The target is an acetyltransferase (GNAT) family protein from Streptococcaceae.

Target sequence: MIIRNVRPEDWVKISEIEANNFSEQEASTKEVIKERCQLIQDTFLVAEIDDQIVGYIEGPVVSQPILEDYLFQGVSKNPVIGGYIAVTSLSIDSHHQQEGIGIALLAALKDLAIAQERLGIILTCHEELISYYEMNGFTSLGLSDSKHGGSIWYLMEWKA

Starting minibinder sequence: SLRLRVIAALLLGELYFGPPDKKLKFDPSNEKKNKEEIRKRLKEFLKENNIELSEKDIERIVEEVYKTIKKFPKVPAKGLELLINV

Predicted starting complex, target first:
């Protein structure tokens, strides 16, 4: 397995994984994914097995540890250093789930955050995933204000 | 280092989610035995992937993996939820 930064052309395969794993209401569009593959390559990682993308983790850098809904609509180029990586998607191909790829992508993102002098990583998750992210060194900050997909979300933080 | 966290994560994945013969039989009362098994599995993983680590780095991974499994002996396999726009 190889973990690397995203390339612009990877949006095709990433869009397929995203569409397969999320409802239409929750999934990022091809246009959003293609834009992120161009603009936030520095905080966008993919996992490959046998030259195939099997998972990814991505998010833009924000100045405050708050994950707001506008981050899913469009992004700007990241600052060179500082801020928080606000993970907007972590997704694993359905044939490769339950192999620890998500744990590996999170570990690689922590190393990347340290190398980029980020302050930390934030994300939101459903209540049933709080323990999973705690195992990965995150702390629950409680309910998020986000209503994306009509769901209830919990804010999680990993400090660098 | 950058690679040590990823190696630890890959080992955790194998120990939690691997086939029954590769899963860790964790004994919460016996730290030494658990660490010896984790170290054995890490060395096998390193050999299979042609990775060379110092004994110091090996022990750092063993300690980190042991602490994680001790605190989280069970992680739901279906709990790898997908983060979407939040």
């Amino acid at each position: 397995m190889i973990i690397r930064n995203v390339r612009p052309e990877d949006w095709v395969k990433i869009s397929e994984i995203e569409a397969n794993n999320f409802s239409e209401q929750e999934a990022s569009t091809k246009e959003v994914i293609k834009e992120r593959c161009q603009l936030i390559q520095d905080t966008f990682l993919v996992a490959e097995i046998d030259d195939q993308i099997v998972g990814y983790i991505e998010g833009p850098v924000v100045s405050q540890p708050i994950l707001e809904d506008y981050l899913f609509q469009g992004v700007s180029k990241n600052p060179v250093i500082g801020g928080y990586i606000a993970v907007t998607s972590l997704s694993i191909d359905s044939h490769h789930q339950q192999e620890g790829i998500g744990i590996a992508l999170l570990a690689a993102l922590k190393d990347l955050a340290i190398a980029q002098e980020r302050l930390g990583i934030i994300l939101t998750c459903h209540e049933e995933l709080i323990s999973y992210y705690e195992m990965n060194g995150f702390t629950s900050l409680g309910l998020s204000d986000s209503k994306h997909g009509g769901s209830i979300w919990y804010l999680m933080e990993w400090k660098a | 280092s950058l690679r040590l966290r990823v190696i630890a994560a890959l080992l955790l994945g194998e120990l939690y989610f691997g086939p029954p013969d590769k899963k860790l039989k964790f004994d919460p009362s016996n730290e030494k035995k658990n660490k010896e098994e984790i170290r054995k599995r890490l060395k096998e993983f390193l050999k299979e992937n042609n990775i060379e680590l110092s004994e110091k780095d090996i022990e750092r991974i063993v300690e980190e993996v042991y602490k994680t499994i001790k605190k989280f002996p069970k992680v739901p396999a279906k709990g790898l939820e997908l983060l979407i726009n939040v």

All structures and binding outcomes here are computational predictions, and none has been measured.

## Mutant 1

R5L, V75Y and N85L give a predicted loss against the starting design. Leucine at binder position 5 still touches target D111 but cannot form arginine's salt bridge to it. Y75 adds target Y132 to its contact with M135, and L85 settles against target E26. The missing charge pair is a plausible cause, though the three mutations are not separated.

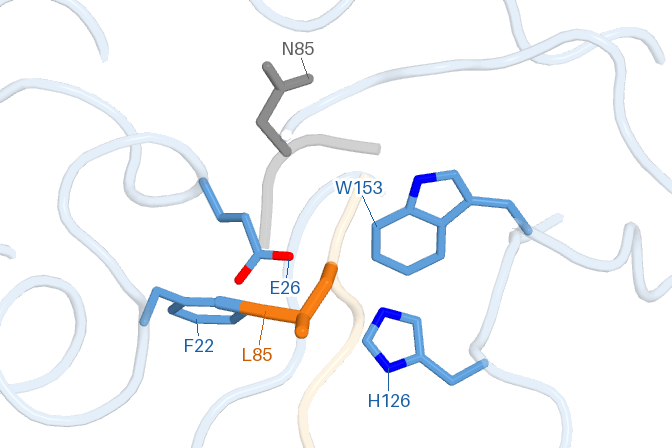
N85L is shown with target F22, E26, H126 and W153, the old side chain in gray, the new in orange and the target residues in blue. Each close-up shows one of several predicted models, with close polar atoms joined by dashes; only those that persist from model to model count as bonds in the text.

## Mutant 2

R3I with R5Y brings a large predicted loss. The binder can no longer be placed reliably, so there are no new contacts to read. Its R3 only grazes target D111 in the starting design, whereas R5 forms the salt bridge, making R5Y the stronger suspect.

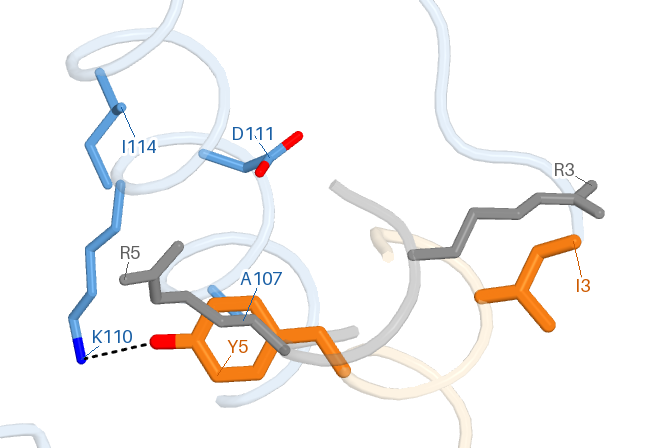
R5Y and R3I appear beside target A107, K110, D111 and I114.

## Mutant 3

Combining F72W and L83K produces a large predicted loss, with no dependable model of the complex. In the incumbent, still the starting design, F72 rests on target E134 and M135, while L83 lies against target L90 and Y133 and shares a backbone hydrogen bond with L90. Either a bulkier ring or a charge beside those hydrophobic side chains could be responsible.

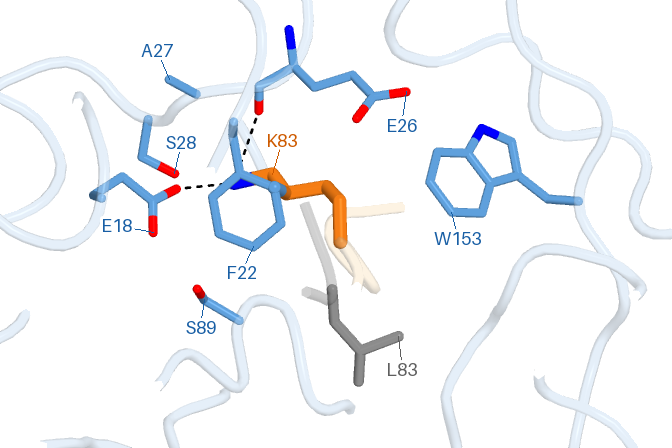
L83K is drawn with target residues including E18, F22, E26 and W153.

## Mutant 4

L83N and N85K yield a predicted gain. Binder position 85 goes from glancing contacts to lying against target E26, F72 and H148. N83 gives up the backbone bond to target L90 and leucine's hydrophobic contacts, and merely brushes target F22. Lysine, long and positive beside a glutamate, seems the likelier contributor, but it is not tested alone. Both mutations enter the incumbent.

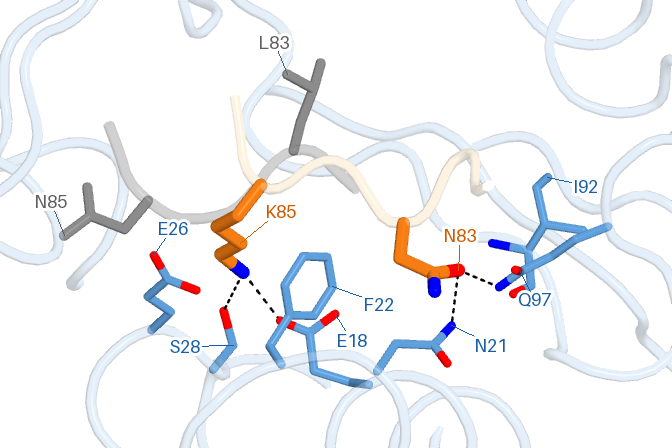
N85K and L83N are shown near target E18, N21, F22, E26 and S28.

## Mutant 5

A large predicted loss follows R5I and F17V, and the binding geometry becomes uncertain. Both positions sit in the binder's first helix, where R5 pairs with target D111 and F17 covers the target loop at Q98, E99 and G100. Short, branched side chains offer neither the charge nor the broad ring, and either absence may matter.

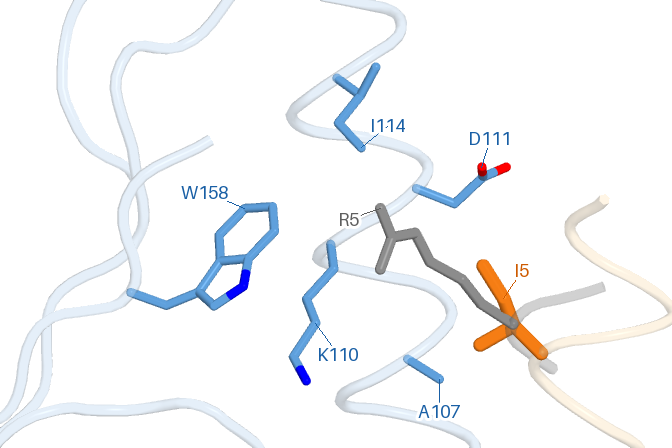
R5I appears with target A107, K110, D111, I114 and W158.

## Mutant 6

S1N and L2R lead to a large predicted loss, leaving no trustworthy placement of the binder. In the incumbent, S1 only skims target D111 and L2 has no consistent partner, so the contacts do not explain this result.

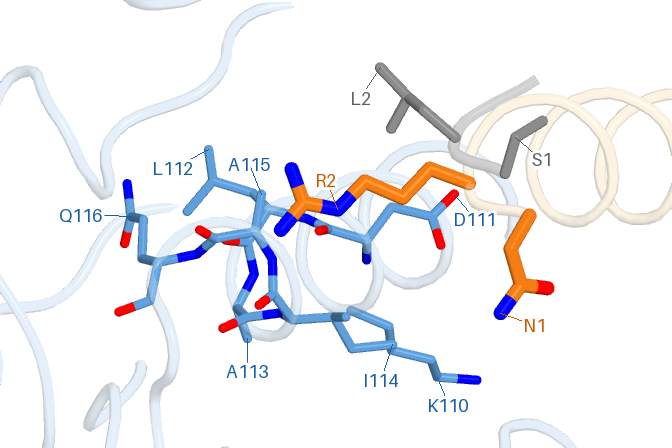
L2R and S1N are shown along the target stretch from K110 to Q116.

## Mutant 7

For F17L, L80V and V86S, the prediction is a large loss. Binder L17 keeps target Q98 but no longer reaches E99 or G100, and V80 loses a faint contact with target Q97. Binder V75 also parts from target Y132. S86 gains contact with target F72 and a backbone hydrogen bond to H148, apparently too little to offset the changes elsewhere.

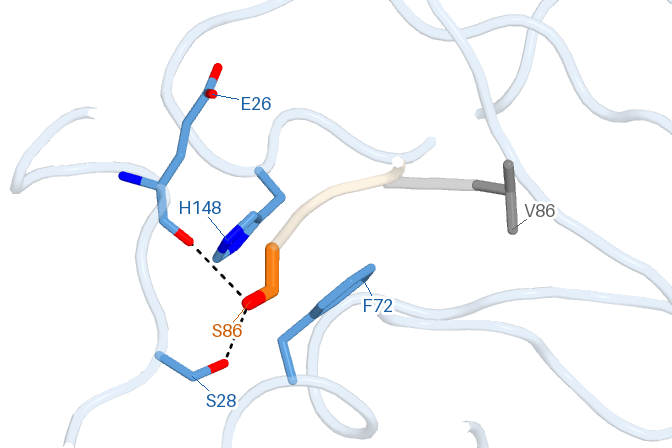
V86S is drawn with target E26, S28, F72 and H148.

## Mutant 8

V6I plus E81Y gives a predicted loss. Binder V6 fits against the small target residues A107 and A108, whereas isoleucine meets target I3 instead. Along the same binder helix, L10 loses target A104 and F17 loses target E99 and G100. The extra bulk may shift this helix, although Y81, newly against target Q97, could also contribute.

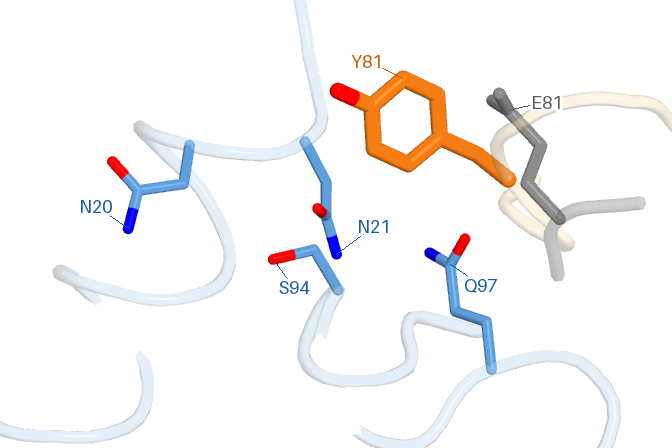
E81Y is shown near target N20, N21, S94 and Q97.

## Mutant 9

F45L, L80D and N83G together bring a predicted gain. Where L80 hardly reaches the target, D80 in the binder's fourth helix hydrogen-bonds to the backbone of target E99, G100, I101 and G102. It also bonds to target Y132 and, backbone to backbone, to Q98. Neighbouring binder E81 picks up target Q97 and Q98.

This target loop leads into a helix, a setting where exposed backbone NH groups can cradle a carboxylate but have nothing to bond with on a leucine side chain. D80 is therefore the likeliest source of the gain, though it is not isolated: L45 stays off the interface and G83 makes only light contacts. All three mutations are carried forward.

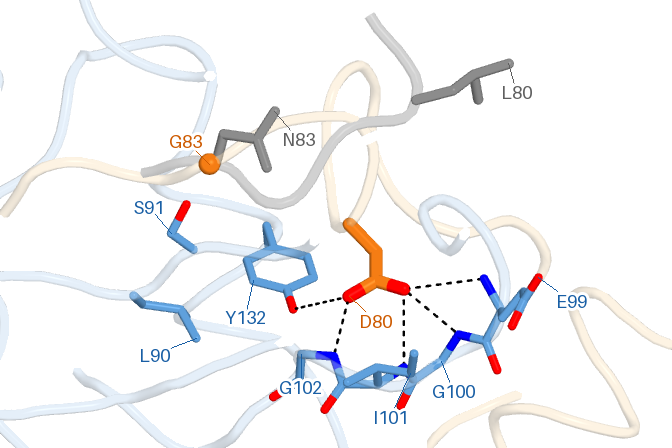
L80D and N83G appear with target L90, S91, E99 through G102, and Y132.

## Mutant 10

With F17S and D80E, there is a large predicted loss. Binder E80 keeps the bonds to target Q98 and Y132, but its other hydrogen bonds now go to the backbone of G102 and I103, suggesting that the longer side chain overshoots aspartate's site. S17 meanwhile retains only Q98 of the target loop that phenylalanine covers. Either mutation could account for the loss.

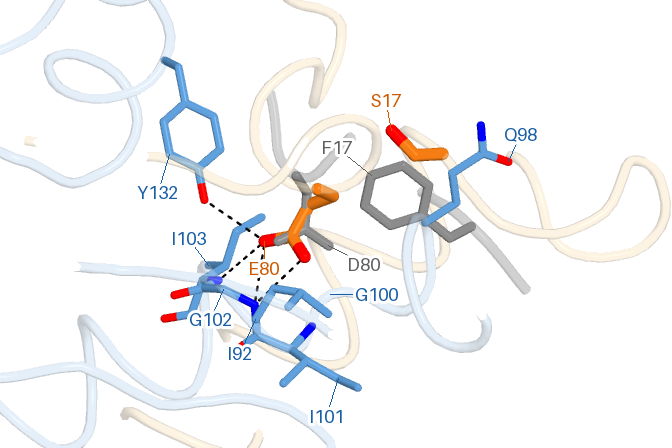
D80E and F17S are shown with target Q98, G100 through I103, and Y132.

## Mutant 11

A77R, E81H and V86F result in a predicted loss. Binder H81 lacks glutamate's backbone hydrogen bond to target Q97 and its close contact with Q98, and R77 finds no lasting partner. F86 adds target L67 and F72 to valine's contacts, yet that wider hydrophobic footprint does not rescue the mutant, perhaps because the hold on the Q97 loop loosens.

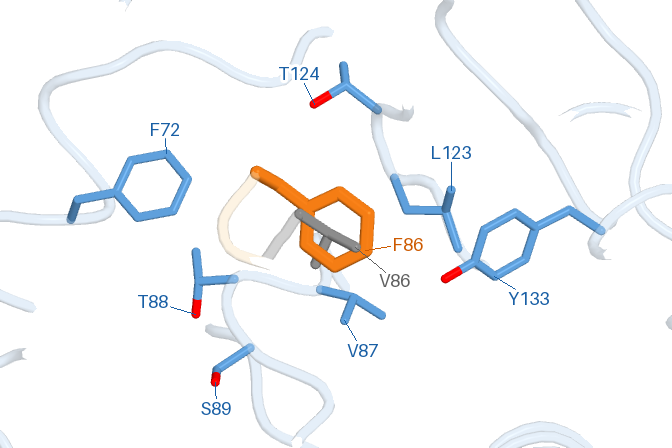
V86F is drawn among target F72, V87, T88, L123 and T124.

## Mutant 12

G83N alone leaves predicted binding essentially unchanged. Asparagine contacts target L90 and forms a backbone hydrogen bond with it, while other contacts trade off: binder L10 regains target A104, for example, as binder F17 loses target E99 and G100. The tie suggests that glycine contributes little to the gain in mutant 9. The incumbent keeps G83.

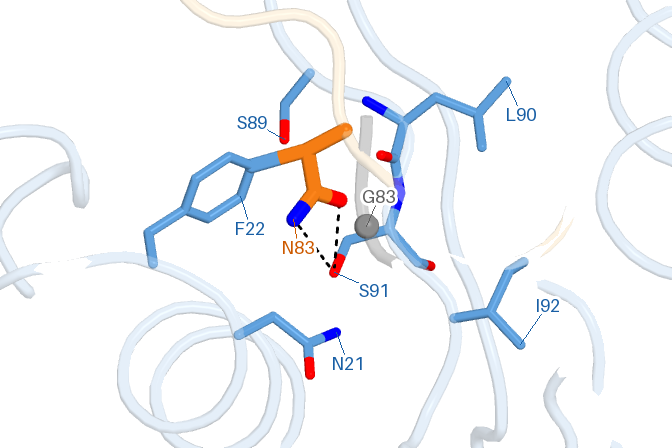
G83N is shown beside target N21, F22 and S89 through I92.

## Mutant 13

A9W, P76S and K85L cause a large predicted loss, and no reliable complex emerges. In the incumbent, A9 sits against target I103 and A104, where tryptophan probably lacks room, and P76 touches target S131 and Y132. Binder K85 now forms a salt bridge with target E18 and a hydrogen bond with S28, neither possible for a leucine side chain. Any of the three could be costly.

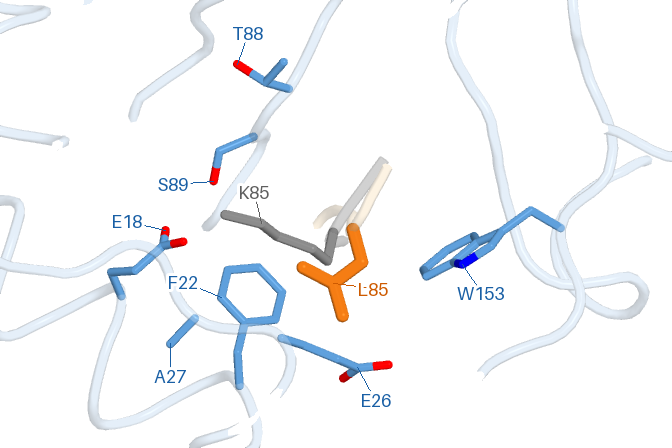
K85L appears with target residues including E18, F22, E26 and W153.

## Mutant 14

Pairing L12V with F17R gives a large predicted loss and leaves the binder's position unresolved. Binder L12 has only a marginal contact with target I103, so suspicion falls on removing the F17 ring from target Q98 through G100. Valine is also a poorer helix former than leucine and may unsettle the first helix.

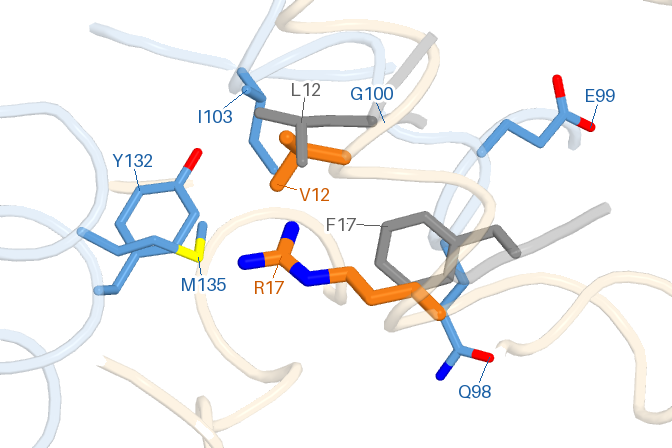
F17R and L12V are shown with target Q98, E99, G100 and I103.

## Mutant 15

On its own, F72N is a predicted loss. The binder's phenylalanine spans target E134 and M135, while asparagine reaches only M135, and binder I84 also loses target L129. This single mutation suggests that a broad nonpolar ring suits the surface of that target helix better than a small amide.

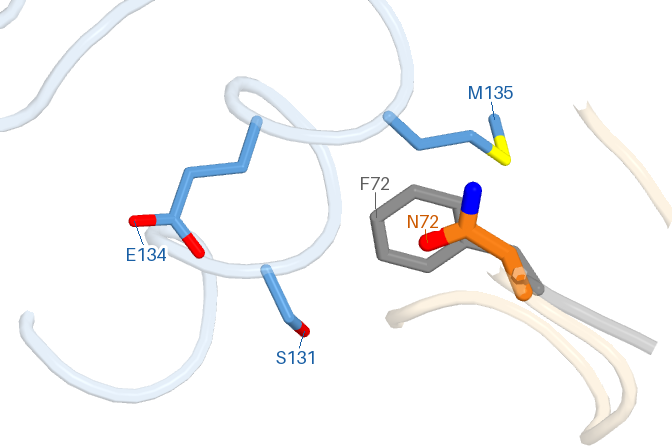
F72N is drawn against target S131, E134 and M135.

## Mutant 16

V75W and E81N come out as a large predicted loss. Binder W75 reaches target I103 and M135 as well as Y132. However, N81 loses the backbone bond to target Q97 and the contact with Q98, and binder D80 loses its own backbone bond to Q98. Either mutation may pull the fourth helix out of register with this loop.

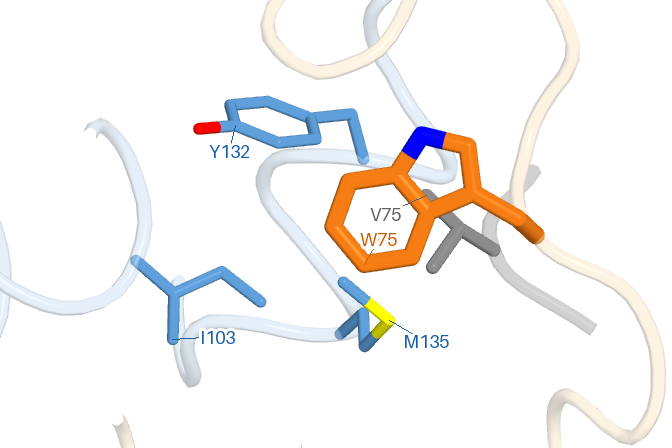
V75W is shown with target I103, Y132 and M135.

## Mutant 17

R3S delivers a predicted gain. Near the binder's N terminus, serine hydrogen-bonds to target D111, which R3 scarcely contacts. Binder L10 and T68 gain target A104 and M135 respectively, while binder F17 loses target E99 and G100 and binder P76 loses target S131. The gain belongs to this mutation, plausibly because a short hydroxyl side chain fits beside an aspartate already paired with binder R5. The mutant becomes the incumbent.

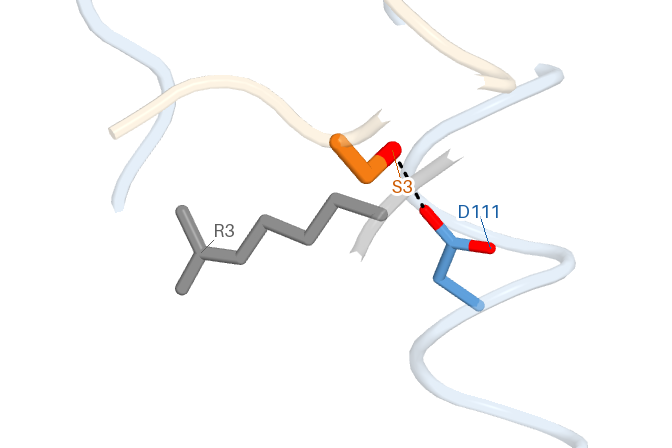
R3S appears next to target D111.

## The resulting design

The best design overall is mutant 17, which carries R3S, F45L, L80D, L83G and N85K relative to the start. It shows a large predicted gain over that design, and its interface is modelled with confidence.

Final sequence: SLSLRVIAALLLGELYFGPPDKKLKFDPSNEKKNKEEIRKRLKELLKENNIELSEKDIERIVEEVYKTIKKFPKVPAKGDELGIKV

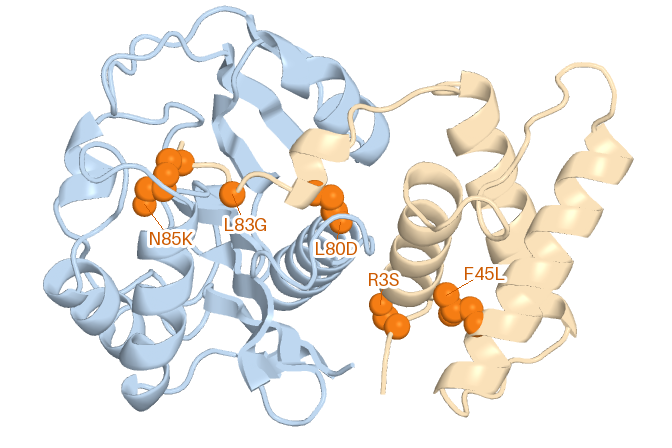
The whole final complex is shown with the target in pale blue, the binder in pale orange and the side chains that differ from the start as orange spheres.

## What the predictions favor

At the target backbone from E99 to G102, the predictions favor a short carboxylate, binder D80, with E81 alongside holding target Q97 and Q98. The target's acidic sites suit complementary partners: binder R5 and S3 at D111, and binder K85 near E18 and E26. Of these choices, only S3 is tested in isolation.

Nonpolar contacts appear to depend on size. Small binder residues V6 and A9 suit the target helix from I103 to A108, binder F72 suits target E134 and M135, and binder F17 is favored by target Q98, although it is only ever replaced alongside other mutations. Binder position 83 accepts glycine or asparagine about equally.

The predictions disfavor mutants that remove the binder's R5 charge, replace its F17 or F72 ring, lengthen D80 or substitute E81. Mutants with added bulk at binder positions 6, 9, 75 or 86 also fare worse, always in combination with other changes, and sometimes even when the larger side chain touches more of the target.